Designing a minibinder against RidA

An isoleucine on one helix of the enamine deaminase RidA, a YjgF/YER057c/UK114 family protein from Alphaproteobacteria, offers a hydrophobic foothold among acidic side chains and a neighboring strand and loop. A 63-residue minibinder is modelled against this site. Every structure here is computed, and every verdict on binding comes from a prediction about the interface, with nothing measured.

Target sequence: MERFVQTNVLSKVVRRNDHVWVSGLTANDKTGDVGAQTSDILQQFDEYLAIAGTDRNRLIRVNVWLADIRDFPAMNAAWEAWVPKDNLPARATVEAKLGGQNSLVEMMAEAFV

Starting binder: QKFELVEPLLKAPGPNRYLYFAKDEKGALYALVVSKKGDDIEIEAAFKTTPSRVEEYREAAKR

A model of the two together, with the target as the first chain:
Amino acid sequence: MERFVQTNVLSKVVRRNDHVWVSGLTANDKTGDVGAQTSDILQQFDEYLAIAGTDRNRLIRVNVWLADIRDFPAMNAAWEAWVPKDNLPARATVEAKLGGQNSLVEMMAEAFV
Amino acid sequence: QKFELVEPLLKAPGPNRYLYFAKDEKGALYALVVSKKGDDIEIEAAFKTTPSRVEEYREAAKR
Repeated sequence: MERFVQTNVLSKVVRRNDHVWVSGLTANDKTGDVGAQTSDILQQFDEYLAIAGTDRNRLIRVNVWLADIRDFPAMNAAWEAWVPKDNLPARATVEAKLGGQNSLVEMMAEAFV
Repeated sequence: QKFELVEPLLKAPGPNRYLYFAKDEKGALYALVVSKKGDDIEIEAAFKTTPSRVEEYREAAKR
């Protein structure tokens, strides 16, 4: 089992065999609206998936947590602009109180190699 | 693609795969995902990055 970007409490990437997990991510730049924060996270997915030897065409599942469920349409617009139309992952979206100040969205991904 | 390597190699997941940090001719900083096949190096992906992002990767690698 391989781990990348380990912190004191989690690994941002875990790869075992042909399976990849990316930890829950929030935007690096939290000054934008939920659409901008979503696109920020999706660009982080591109980087972490590539580091792990895969890409967005091999997504299995994405979980989305919104600070306010009324932001679903703006989050979803950013998602639709990014996601491969022929390789849609399973997805769930729910409202949750997020751990970071000014985080409007958090997303977690799982992919195969 | 002309890159000047900036940092030590970090191991990436998968066989013979690594993360390099490099600057292009204009001084822009990149994270490069590479694979080594014998003496050859293949760039699999390149992402523009920042000094603070590079430092984050370096700190994580010390663990």

That isoleucine is the target's I51. Substitutions are always in the binder, and each variant is built on and compared with the template, meaning the best design so far.

What does R17→M do in the binder's second strand? It is predicted to be deleterious. The arginine lies near a like charge, the target's R15, but also hydrogen-bonds to the backbone of target A50 and I51. Methionine cannot donate such bonds, which may be why the variant finds no reliable placement.

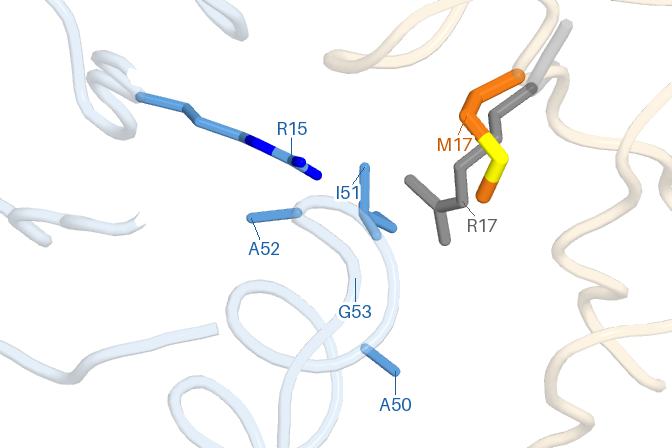
R17→M near target R15, A50, I51, A52 and G53, with the old side chain gray, the new one orange and target residues blue. Only one of the repeated predictions is pictured each time, with dashes for its possible hydrogen bonds; only those that persist from model to model count as bonds in the text.

How do P13→T, F47→Y and Y57→N fare together? The trio is predicted to be very harmful. In the template, the binder's loop residue P13 touches target E2, F4, R15, I51 and A52, its F47 rests on the target helix, and its Y57 meets target F4, V5, E47 and I51. All three become more polar, and the complex cannot be modelled with confidence, but no single substitution can be blamed.

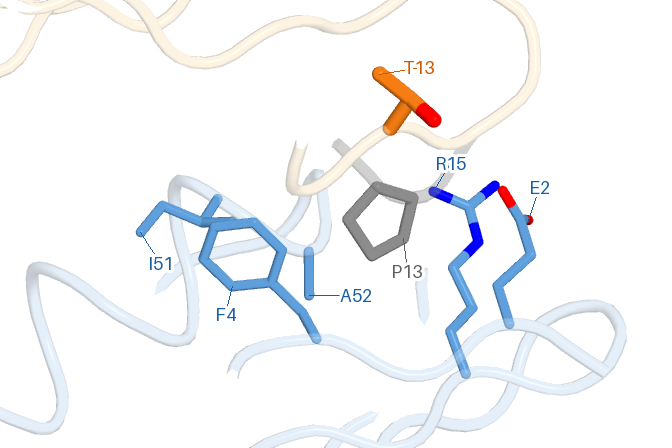
P13→T, laid onto the template's pose, with target E2, F4, R15, I51 and A52.

What about A12→L, K36→A and A60→T? The combination is predicted to be neutral. In the binder's loop, L12 leans on target I51, which alanine only grazed, and in its helix T60 adds target Q6 to the existing contact with V5. Position 36 stays clear of the target. These gains may be offset, since binder K11 loses its salt bridge to target E2 and binder P13 leaves target I51 and A52.

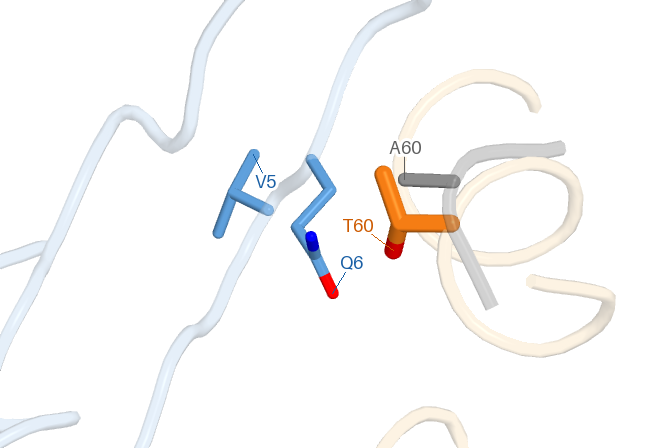
A60→T beside target V5 and Q6.

Can lysine stand in for arginine in R17→K? The swap is predicted to be harmful, and the binder's position becomes uncertain. The positive charge remains, so charge alone seems insufficient. Taken with the methionine result, this suggests that arginine's broad guanidinium group suits the backbone carbonyls of target A50 and I51 at the end of the helix.

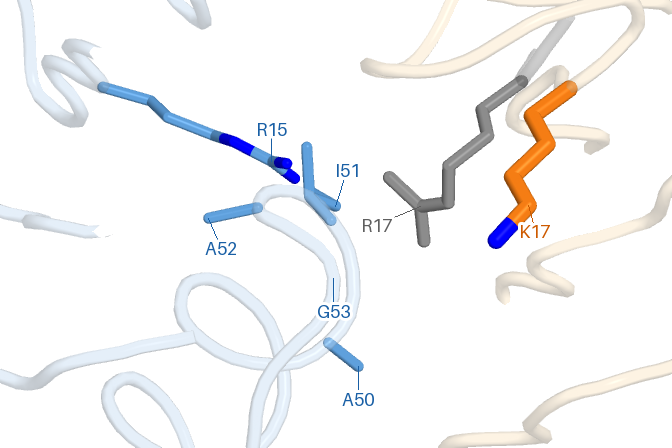
R17→K near target R15, A50, I51, A52 and G53.

What follows from L19→R, further along the same strand? This is predicted to be strongly deleterious. The leucine sits against target F4 and I51, and the variant yields no dependable model. A long, charged side chain probably fits poorly in that hydrophobic space.

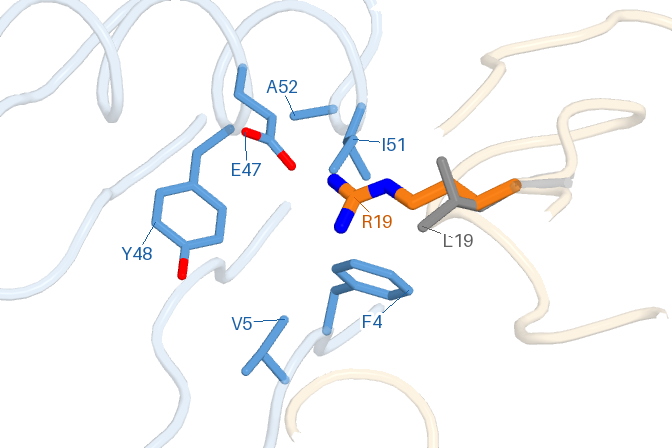
L19→R, laid onto the template's pose, with target F4, V5, E47, Y48, I51 and A52.

How does the binder's helix take R53→K? The substitution is predicted to be harmless. Lysine keeps the hydrogen bond that arginine makes to target Y48, so either long, basic side chain appears to serve. The template keeps arginine.

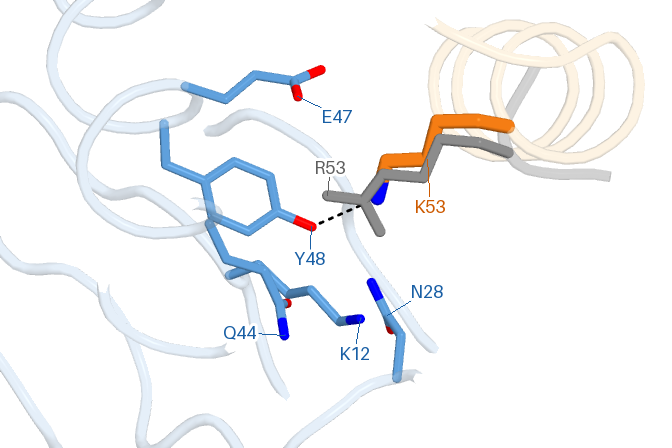
R53→K among target K12, N28, Q44, E47 and Y48.

What happens with V33→Y, Y57→L and A60→L? Together they are predicted to be highly deleterious. Binder V33, in the third strand, fits against target A50 and I51, while binder A60 faces target V5. Both grow considerably as position 57 loses its ring and its hydrogen bond to target E47. No trustworthy arrangement emerges, and crowding cannot be separated from lost contact as the cause.

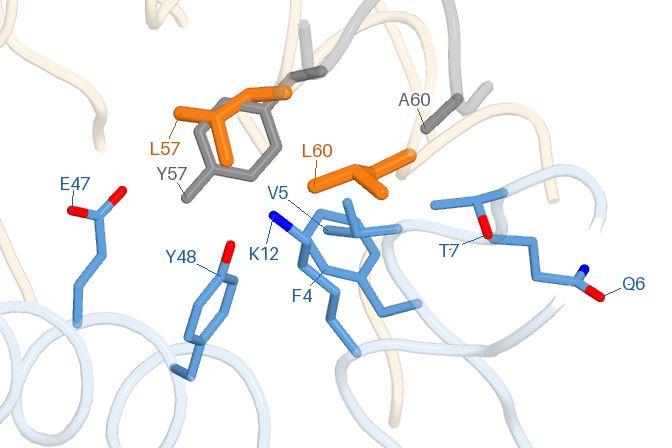
Y57→L and A60→L, laid onto the template's pose, with target F4, V5, Q6, T7, K12, E47 and Y48.

Does R63→H, at the binder's last residue, make a difference? It is predicted to be beneficial. Arginine touches target T7 and hydrogen-bonds to N8, whereas histidine lies along Q6 and T7. Elsewhere, binder Y57 gains target Y48 and binder R17 moves away from the like charge of target R15, though the salt bridge from binder K11 and the contact of binder L19 with target F4 disappear. The gain may reflect this wider resettling. The variant becomes the template.

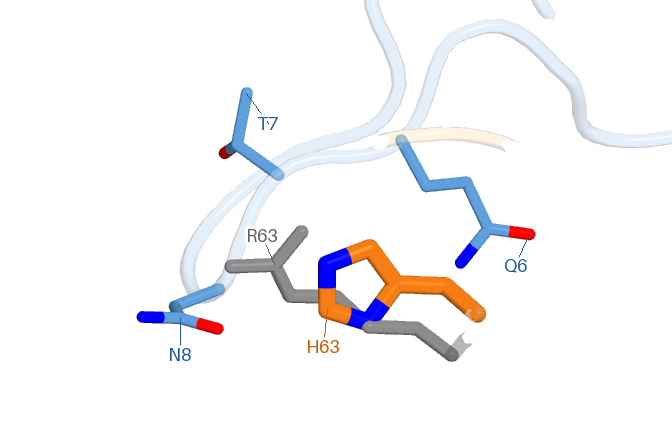
R63→H beside target Q6, T7 and N8.

What does A60→S do in the binder's helix? The prediction is that it is harmful. Serine touches target V5 just as alanine does, while binder Y57 gains target F4 and binder R17 again approaches target R15. That repulsion might contribute, but the contacts give no clear explanation.

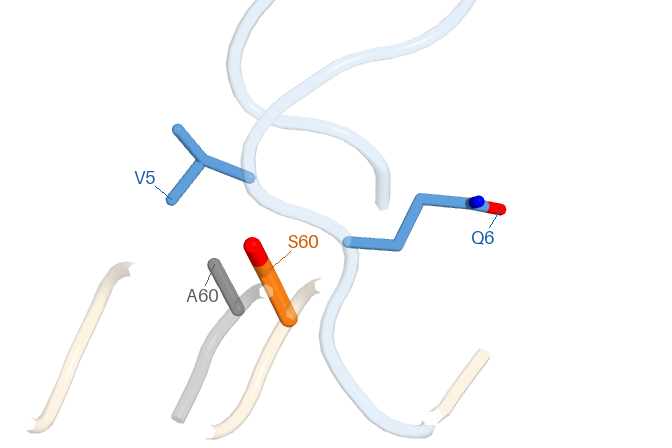
A60→S beside target V5 and Q6.

What comes of giving the binder's loop a side chain with G14→K? It is predicted to be very harmful. Glycine only brushes target E2, and lysine does little more with E2 and R15. Binder K48 gains a backbone hydrogen bond with target Q43, but binder R17 loses its bonds to target A50 and I51. The loop may need glycine's flexibility to keep that arginine in place.

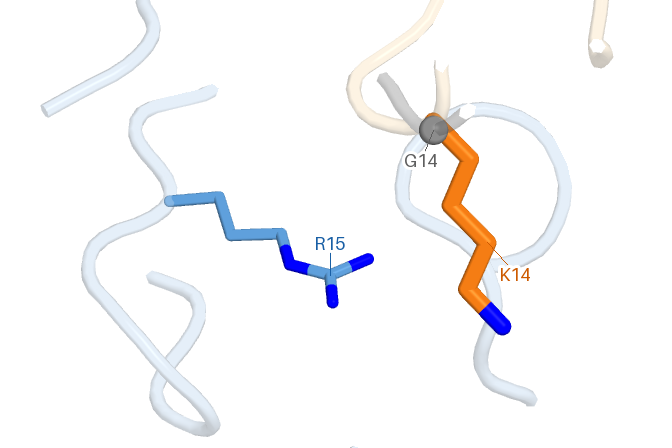
G14→K near target R15.

How does F47→Y behave on its own, in the binder's fourth strand? It is predicted to be severely deleterious. Both rings lie against target D46, E47 and A50, so the contacts do not account for the drop. Perhaps the added hydroxyl gives up water without finding a partner. This substitution may also have contributed to the earlier result with P13→T and Y57→N.

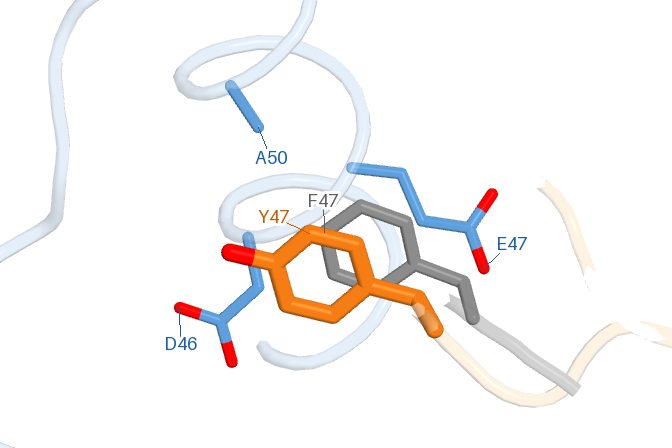
F47→Y against target D46, E47 and A50.

And L19→Y? This too is predicted to be very harmful. The template's leucine touches target I51, and with tyrosine the binder has no well-defined position. Since arginine also fares badly here, the space seems to call for a compact hydrophobic side chain.

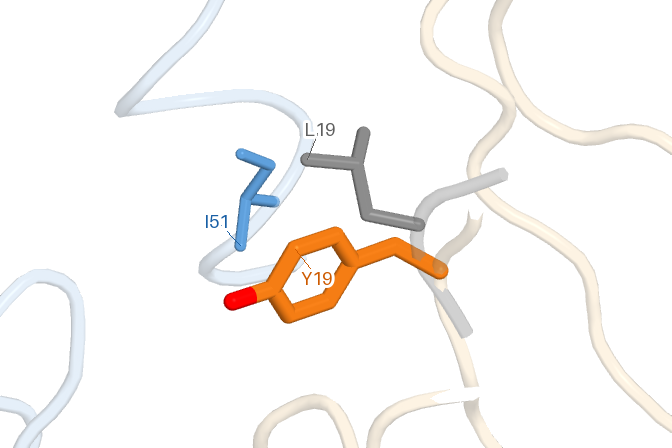
L19→Y beside target I51.

What is the effect of P13→A in the binder's loop? It is predicted to be strongly beneficial. Proline touches target E2, F4, I51 and A52. Alanine touches F4, R15 and A52 and forms a backbone-to-backbone hydrogen bond with I51, plausibly because it has the amide hydrogen that proline lacks. Binder L10 and A12 also close in on target I51, although binder R17 and V33 let go of it. This variant is the new template.

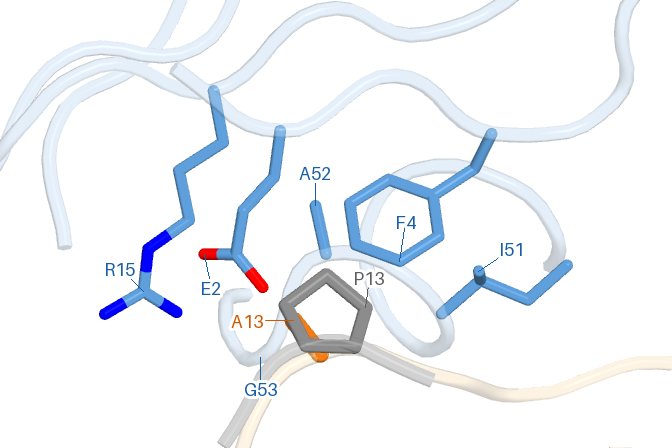
P13→A among target E2, F4, R15, I51, A52 and G53.

What if H63→R now restores the original last residue? The reversal is predicted to be neutral. Both side chains lie along target Q6 and T7 and hydrogen-bond to N8, with only histidine also bonding to the backbone of Q6. Histidine stays, but its earlier advantage apparently depends on the rest of the design.

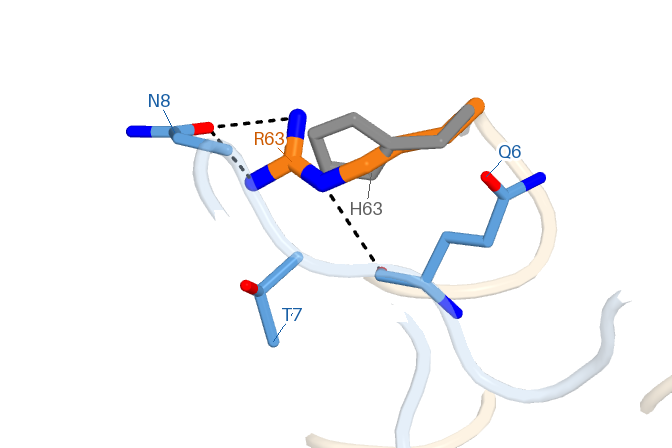
H63→R beside target Q6, T7 and N8.

How do L10→M, A31→T and A60→S work as a set? They are predicted to be helpful. In the binder's first strand, methionine reaches target F4 and V5 as well as the I51 that leucine touched. In the third strand, threonine hydrogen-bonds to target E47, where alanine made no lasting contact. Binder S60 still meets target V5. Serine alone was unfavorable in an earlier template, so the other two are likelier sources of the gain, though neither is tested alone. All three enter the template.

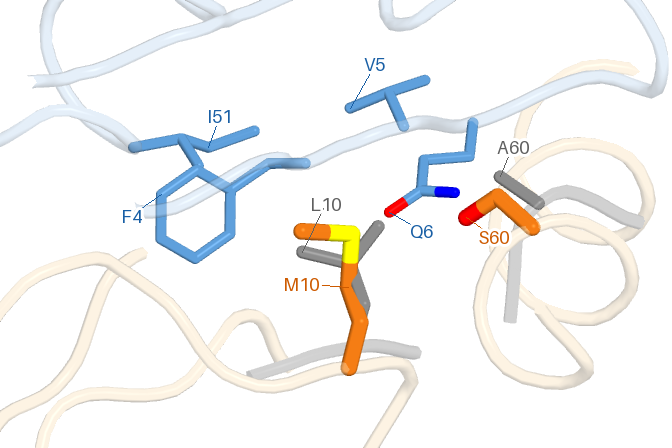
L10→M and A60→S with target F4, V5, Q6 and I51.

What does removing a hydroxyl with Y57→F do? It is predicted to be harmless. Phenylalanine stays against target V5, E47 and Y48, while giving up the hydrogen bond to E47 and the contact with I51. The ring therefore seems to matter more than its hydroxyl. The template retains tyrosine.

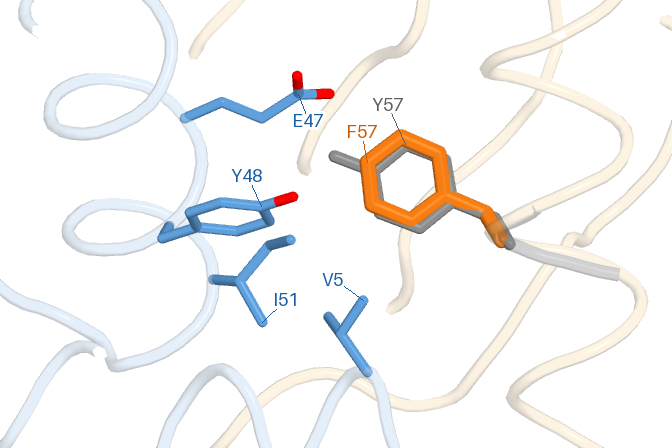
Y57→F among target V5, E47, Y48 and I51.

What about R53→L, one helical turn away? The change is predicted to be strongly deleterious. Although close to the target's positive K12, the arginine now forms a salt bridge with target E47 as well as a hydrogen bond to Y48. Leucine only touches target V5, and binder Y57 and H63 lose contacts too. Given that lysine was tolerated, a long, positive hydrogen-bond donor is probably what counts.

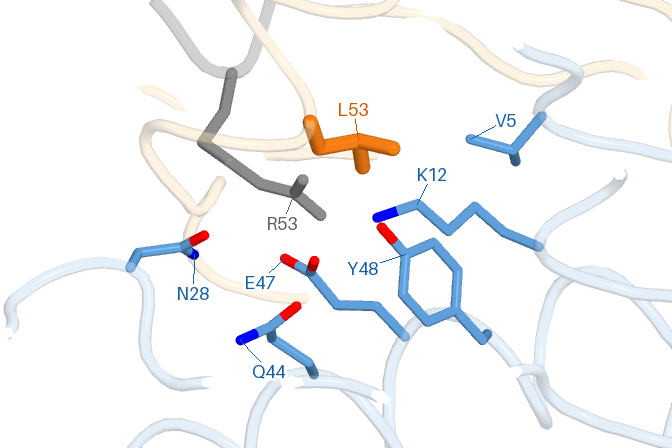
R53→L among target V5, K12, N28, Q44, E47 and Y48.

How does the design respond to V33→A, F47→H and R53→Y? The set is predicted to be very harmful, and the prediction settles on no convincing complex. It shortens the side chain on target A50, puts a polar ring against target D46 and E47, and removes the salt bridge to E47. Any of these could be responsible.

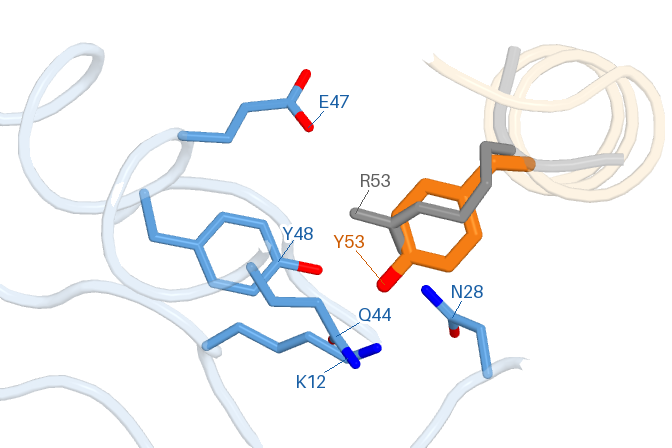
R53→Y, laid onto the template's pose, with target K12, N28, Q44, E47 and Y48.

What do A12→V, A13→L and F21→L bring? This group is predicted to be highly deleterious. Binder V12 still touches target I51, binder L13 keeps the backbone bond while adding target E2 and R15, and position 21 remains off the interface. Farther away, binder R53 loses its bond to target Y48 and binder E56 its salt bridge to target K12. A bulkier loop or an altered core might shift the binder, but the substitutions cannot be judged separately.

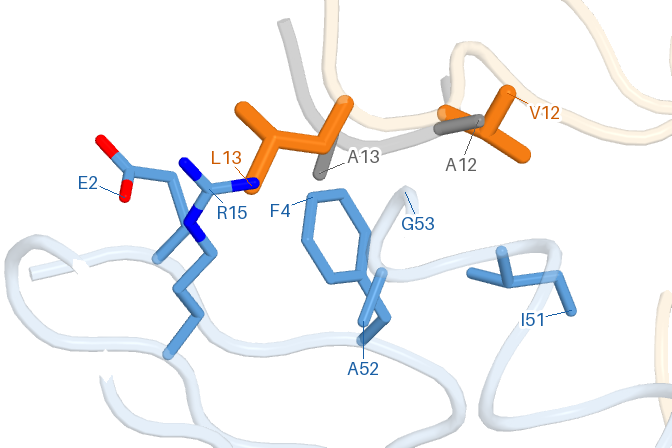
A13→L and A12→V with target E2, F4, R15, I51, A52 and G53.

The best design overall carries L10→M, P13→A, A31→T, A60→S and R63→H. Its interface is modelled with confidence, and it is predicted to bind far better than the starting design.

Final binder: QKFELVEPLMKAAGPNRYLYFAKDEKGALYTLVVSKKGDDIEIEAAFKTTPSRVEEYRESAKH

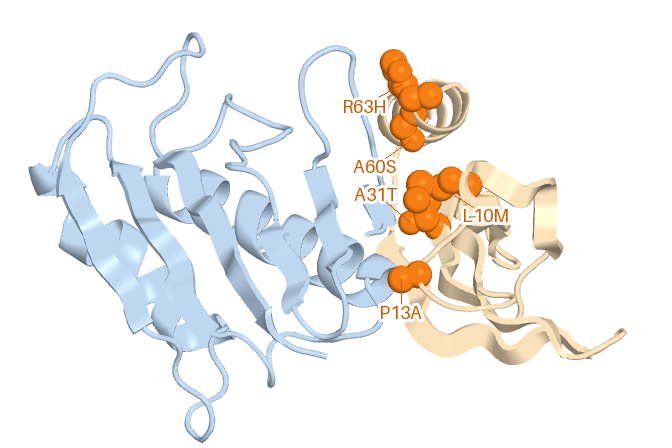
The final complex, with the target pale blue, the binder pale orange and side chains that differ from the start as orange spheres.

The predictions favor a close-fitting hydrophobic cover for target F4, V5, A50 and I51, supplied by binder M10, A12, A13, L19, V33 and an aromatic ring at 57. In the binder's loop they favor alanine at 13, whose backbone can pair with target I51, followed by glycine at 14. Phenylalanine is preferred at binder position 47, against the target helix.

Around this core, the predictions favor arginine at binder position 17 for the backbone of target A50, and a long basic side chain at 53 for target E47 and Y48. Binder T31 and E56 add polar links to target E47 and K12, though neither is tested alone, and position 63 accepts histidine or arginine in the later design. The changes to avoid, on these predictions, are charge or bulk at binder position 19, lysine at 14, a hydroxyl on the ring at 47, methionine or lysine at 17, and leucine at 53.